# Side-chain replacements in a nanobody designed against ribonuclease VapC

The target is ribonuclease VapC from Streptomycetaceae.

Target sequence: MIYLLDTNVVSEITTRPKPAPAVVAWARSVPSTGLYLSVITIAEIEAGIAATPDLVRRAVFERALESIRVDYSDRIAAVGEQEALAYLALHRKLKSTGTSIDPPDALIAATALANGWTLVSRNVKHLARTGALLLNPWEYEG

Starting nanobody, numbered sequentially along the chain: QVQLVESGGGLVQAGGSLRLSCAASGSISSKSIMGWYRQAPGKQRELVAAILDPGESAYADSVKGRFTLSRDNAKNTVYLQMNSLKPEDTAVYYCNVFRLIAYWGQGTQVTVSS

All structures and outcomes here are computed predictions rather than measurements, so real binding may differ.

## 1. I33F

Replacing I33 in the nanobody's CDR1 with phenylalanine makes predicted affinity far lower. The isoleucine rests against target R63 and A64, on the side of a helix. With phenylalanine there, the nanobody has no reliably predicted placement, so its new contacts cannot be interpreted. A rigid aromatic ring may be too bulky this close to the helix. The starting design stays.

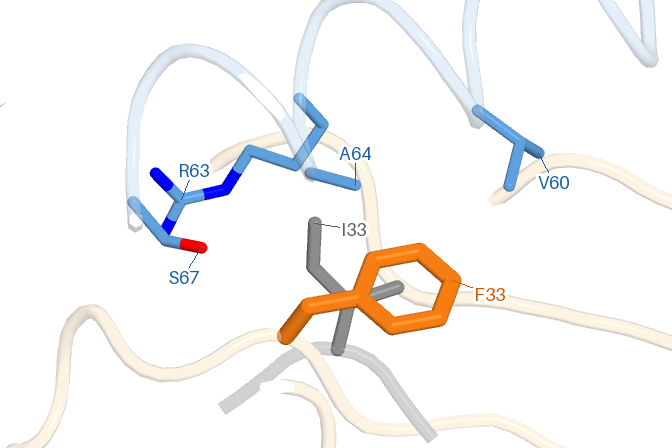
I33F beside target V60, R63, A64 and S67, with the old side chain in gray, the new one in orange and target residues in blue. Only one of the repeated predictions is pictured each time, with dashes for its possible hydrogen bonds; the text follows the consensus of the predictions, so the two can differ.

## 2. F98P

With F98P in CDR3, the variant ranks far better than the starting design. Phenylalanine lies against target V60, F61 and A64, whereas proline keeps only A64. Elsewhere, nanobody A58 gains contact with target V56.

Position 98 now touches less of the target, so its own packing hardly explains the gain. Proline's ring restricts backbone rotation, and a plausible inference is that it holds the base of CDR3 in a shape that suits this site. F98P is carried forward in the best design so far.

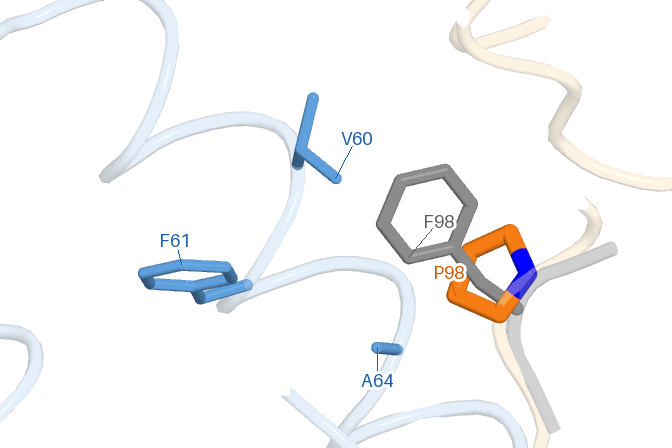
F98P with target V60, F61 and A64.

## 3. I101Y

Predicted affinity is much lower than for the best design so far when CDR3 takes I101Y. The isoleucine sits against target A27 and R28, and its backbone hydrogen-bonds to R28. The tyrosine variant yields no trustworthy arrangement of the complex. Its longer, flatter side chain may not fit while the loop's backbone stays close to the target. I101 is kept.

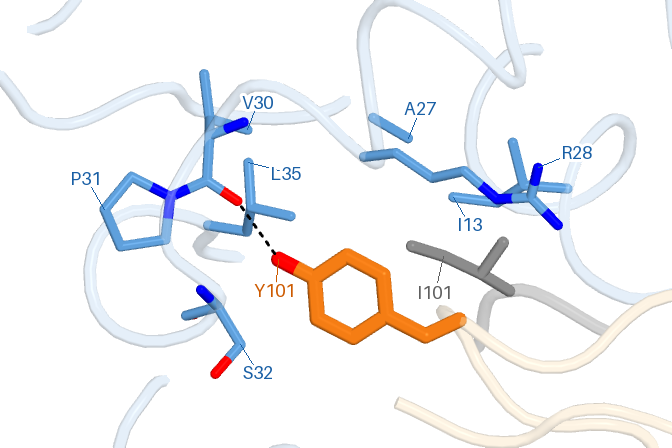
I101Y among target residues including I13, A27, R28 and L35.

## 4. I33Y

The CDR1 replacement I33Y ranks far worse than the best design so far. Tyrosine touches target R63, as isoleucine does, but nanobody framework residue L47 loses its contact with target V60. That loss suggests that the ring shifts how the nanobody sits on the helix. Phenylalanine also fares badly here, which points to aromatic bulk as the shared problem. Isoleucine stays.

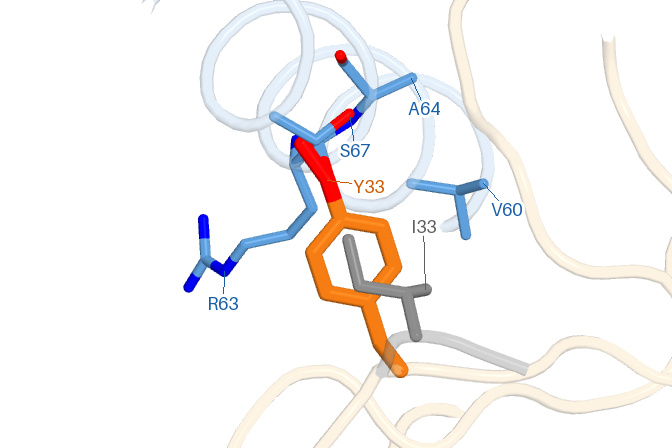
I33Y next to target V60, R63, A64 and S67.

## 5. D53E

D53E, in CDR2, leaves predicted affinity about the same. Aspartate forms a salt bridge with target R63, while glutamate, with the same charge and an extra methylene, only grazes it. The bridge may matter little, perhaps because it is exposed to water or because nanobody E56 can also pair with R63. The replacement is not adopted.

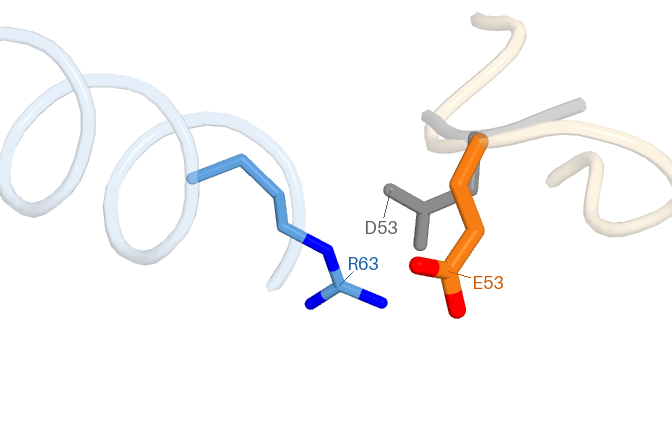
D53E and target R63.

## 6. L100M

Putting methionine into CDR3 with L100M gives a variant that ranks worse. Leucine nestles among target V10, I13, L37, I68 and Y72, a largely hydrophobic pocket, while its backbone hydrogen-bonds to T14. Methionine preserves the backbone bonding and still reaches I13, L37 and Y72, but loses V10 and I68.

Both side chains are nonpolar, so the difference probably lies in shape: leucine's forked end fills corners that a slender, flexible chain misses. L100 remains.

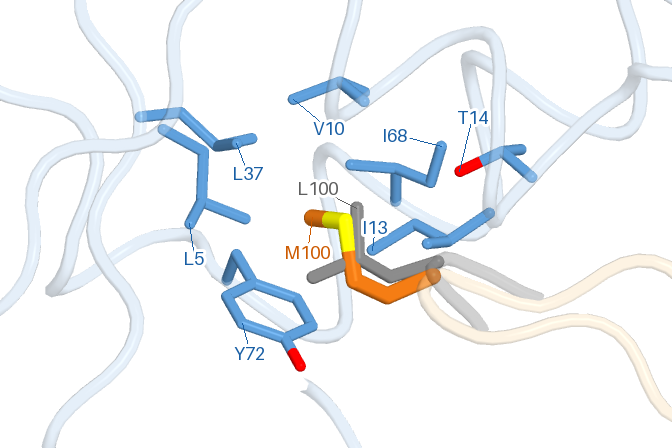
L100M with target residues including V10, I13, L37, I68 and Y72.

## 7. A102T

Predicted affinity is higher with A102T in CDR3. Alanine interacts through its main chain, which hydrogen-bonds to the backbone of target I13 and to target R28. Threonine retains those bonds, settles against target T14 and adds a side-chain hydrogen bond to the T14 backbone.

The likely benefit is that a small hydroxyl-bearing side chain reaches a nearby polar partner without disturbing the existing pairing. A102T joins F98P in the best design so far.

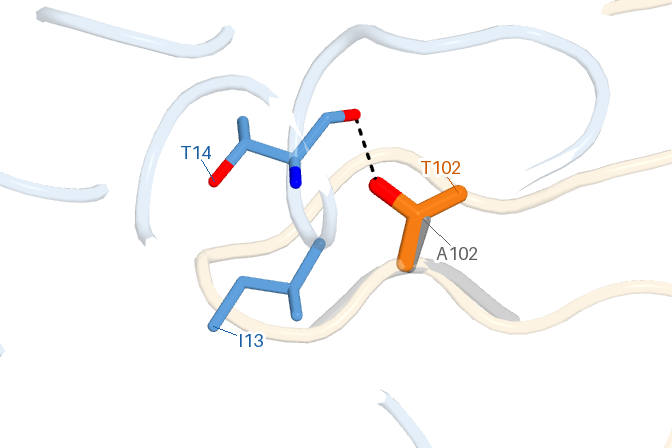
A102T alongside target I13 and T14.

## 8. Y59F

The Y59F variant, changed in CDR2, ranks about level with the best design so far. Either ring only brushes target V56, so removing the hydroxyl costs no evident interaction. A hydrogen bond appears between the backbone of nanobody I101 and target R28, but brings no clear advantage. Y59 is retained.

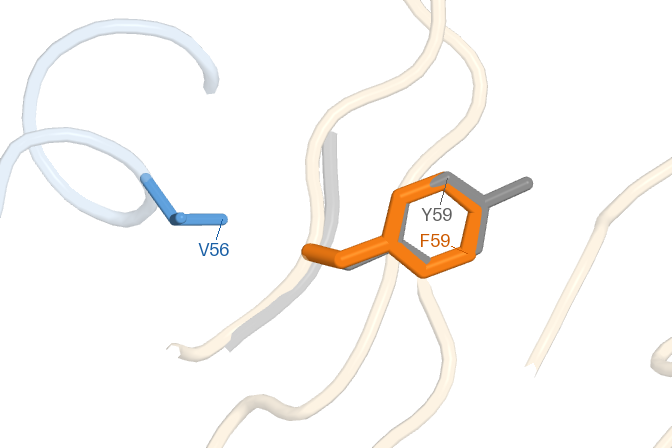
Y59F near target V56.

## 9. P98Y

Exchanging the CDR3 proline for tyrosine, P98Y, sends predicted affinity far lower. In the best design so far, proline makes only glancing contact with target V60 and A64, yet the tyrosine variant cannot be placed on the target with confidence. So little direct contact cannot readily explain the drop. Loss of the backbone constraint, the return of a large ring, or both could be responsible. P98 stays.

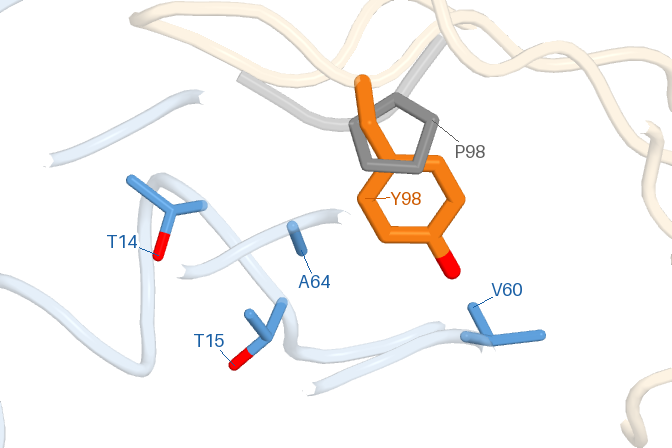
P98Y with target T14, T15, V60 and A64.

## 10. I33V

Shortening the CDR1 side chain through I33V makes little difference to the ranking. Valine leans on target R63 just as isoleucine does. Nanobody P98 also gains contact with target A64, and the I101 backbone bonds to target R28, with no net benefit. Position 33 appears to accept compact, branched aliphatic residues much more readily than aromatic ones. The design keeps I33.

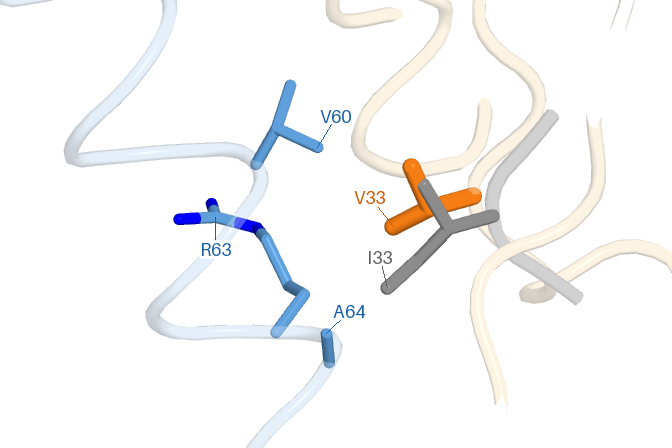
I33V beside target V60, R63 and A64.

## 11. P98A

P98A in CDR3 ranks far worse. Proline's light touch on target V60 and A64 gives way to a complex too uncertain to interpret. This is an informative comparison: if proline helped merely by being smaller than phenylalanine, alanine should serve too. Since it does not, the ring itself probably matters, most plausibly by shaping the backbone. Proline is kept.

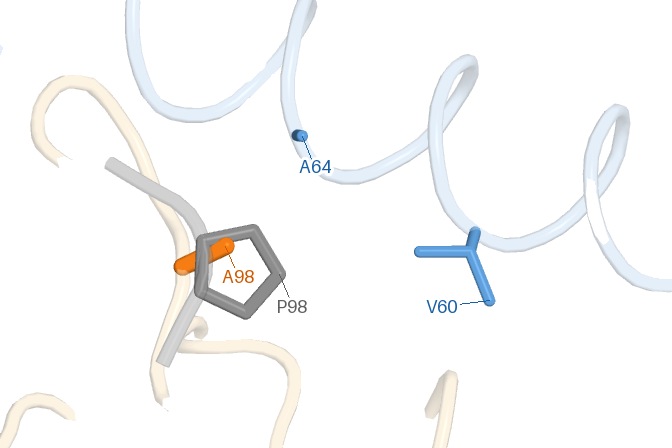
P98A, with the variant overlaid on the earlier design's pose, near target V60 and A64.

## 12. T102R

Much lower predicted affinity follows from T102R in CDR3. Threonine fits against target T14 and hydrogen-bonds to its backbone, while the nanobody main chain here bonds to target I13 and R28. No dependable binding mode emerges for arginine. A long, charged side chain is probably hard to accommodate where the backbones run so close together. T102 remains.

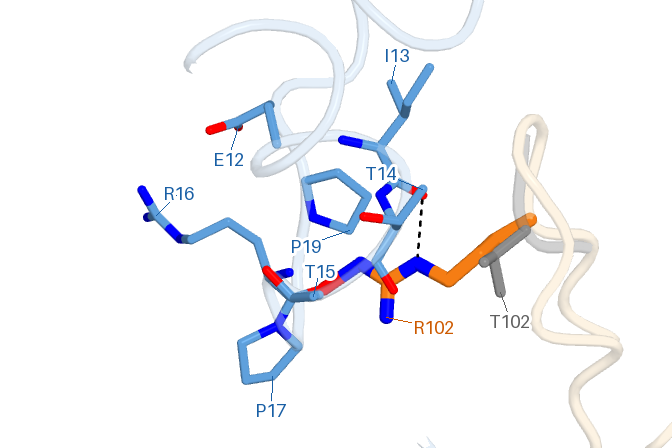
T102R with target E12 through P17, and P19.

## 13. S57T

The ranking is essentially unchanged by S57T in CDR2. Neither serine nor threonine makes a consistent contact with the target, so the added methyl group appears to have nothing there to engage or obstruct. Belonging to a CDR does not necessarily put a residue in the interface. S57 stays.

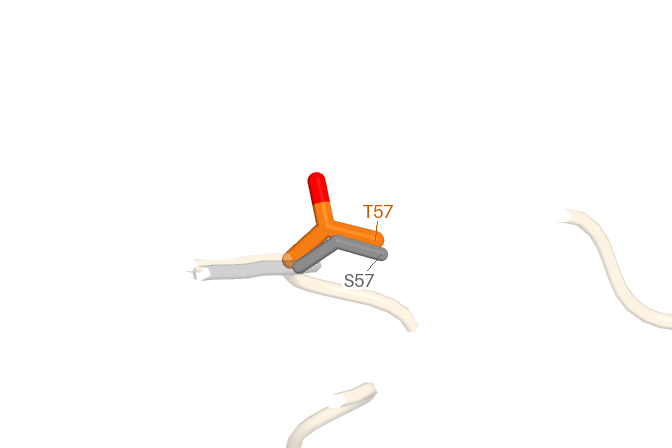
S57T, with no target residue near enough to draw.

## 14. L100R

With L100R in CDR3, predicted affinity is far lower. Leucine occupies the pocket formed by target V10, I13, L37, I68 and Y72, whereas the arginine variant finds no convincing position on the target. Entering that pocket would mean stripping water from a charged group with no acidic partner among those residues. Together with the methionine result, this suggests that both shape and nonpolar character count. Leucine is retained.

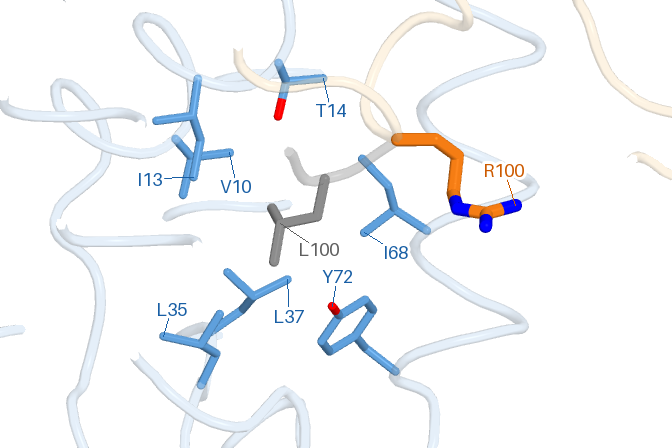
L100R, superimposed on the earlier design's pose, among target V10, I13, T14, L35, L37, I68 and Y72.

## 15. G55N

A variant carrying G55N in CDR2 ranks about the same as the best design so far. Neither residue holds a lasting contact with the target. Elsewhere, the backbone of nanobody I101 gains a hydrogen bond to target R28, and nanobody T102 loses its packing against target T14. The loop does not seem to need glycine's flexibility here, but G55N is not carried forward.

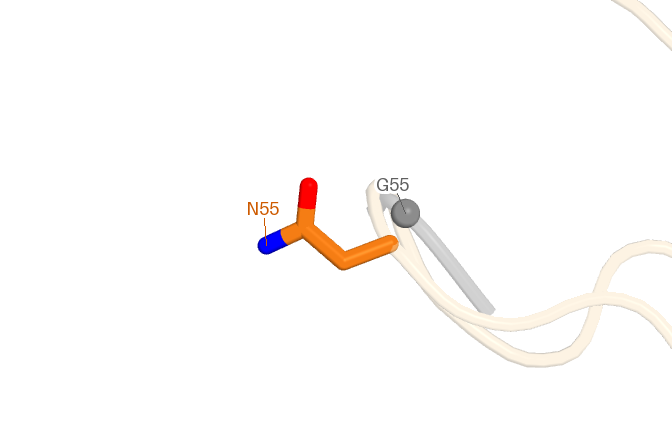
G55N, with no target residue within drawing range.

## 16. A58G

Predicted affinity holds roughly steady with A58G in CDR2. Alanine's methyl group meets target V56, and glycine, lacking it, hardly reaches that residue. The contact therefore seems to contribute little, which also makes its appearance alongside F98P an unlikely explanation for that large gain. A58 is kept.

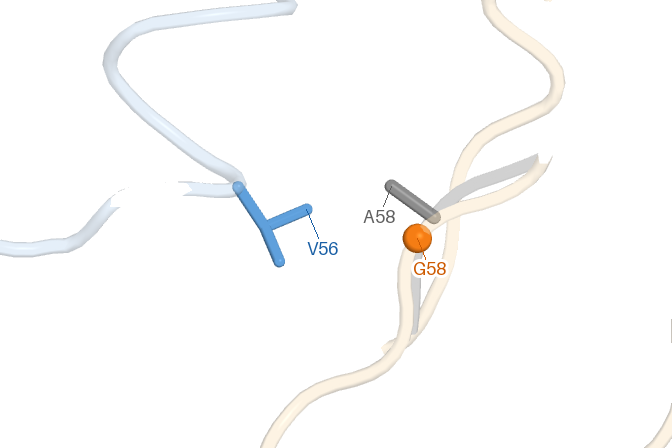
A58G next to target V56.

## 17. T102I

The CDR3 replacement T102I ranks far worse. Isoleucine keeps the backbone pairing with target I13 and still touches T14. It has no hydroxyl to bond to the T14 backbone, however, and its main-chain bond to target R28 is also gone. Nanobody Y37 and R45 stop packing against target P17, and L100 loses target I68, although P98 gains target A64.

Threonine and isoleucine both branch at the beta carbon, so branching alone is not enough. Alanine also lacks a hydroxyl yet keeps the R28 bond, which suggests that isoleucine's extra bulk displaces the loop. T102 stays.

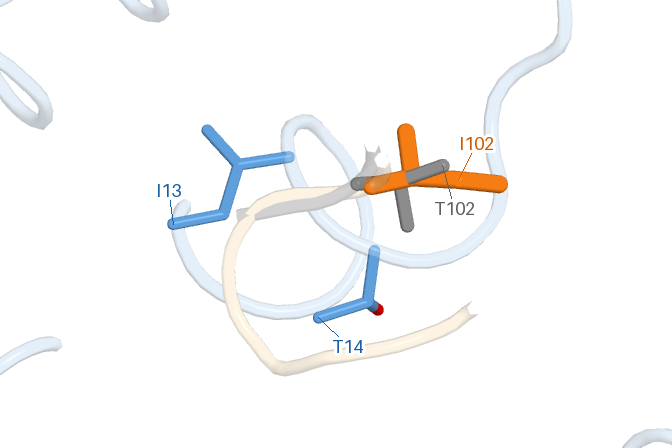
T102I beside target I13 and T14.

## The best design and what the target favors

The best design overall carries F98P and A102T. It ranks far better than the starting nanobody, and its interface is predicted with confidence.

Final sequence: QVQLVESGGGLVQAGGSLRLSCAASGSISSKSIMGWYRQAPGKQRELVAAILDPGESAYADSVKGRFTLSRDNAKNTVYLQMNSLKPEDTAVYYCNVPRLITYWGQGTQVTVSS

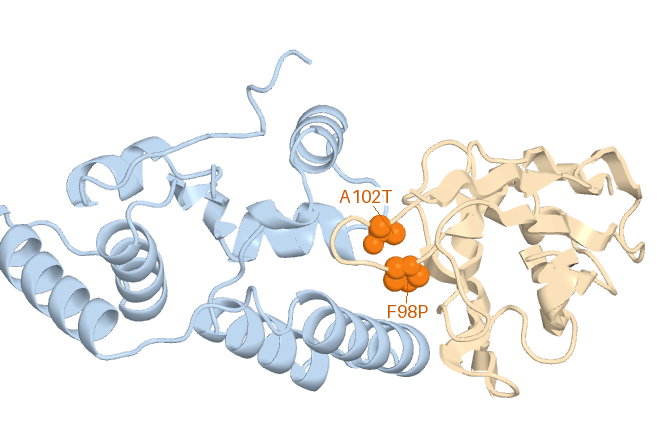
The whole final complex, with the target in pale blue, the nanobody in pale orange and side chains that differ from the start as orange spheres.

The predictions favor an interface centered on CDR3. Nanobody position 100 suits leucine, which fills the hydrophobic pocket of target V10, I13, L37, I68 and Y72 while its backbone bonds to T14. Position 102 suits a small residue, with threonine the best of those tried, probably because its hydroxyl reaches the target's T14 backbone. Isoleucine at 101 covers target A27 and R28, and nanobody Y103 also rests on R28. Proline is strongly preferred at 98 despite scant contact, apparently for the shape it gives the loop.

Along the target helix that includes V56 to A64, the predictions favor isoleucine or valine at nanobody position 33. Nanobody L47 and L52 add nonpolar packing, and D53 and E56 pair with target R63, though the D53 bridge appears dispensable. Framework residues Y37, R45 and W104 gather around target P17, but no variant tests their importance.

The modest replacements tried at CDR2 positions 53, 55, 57, 58 and 59 scarcely move predicted affinity. What the predictions advise against is an aromatic ring at 33 or 101, methionine or arginine at 100, a bulky side chain at 102, and giving up the proline at 98.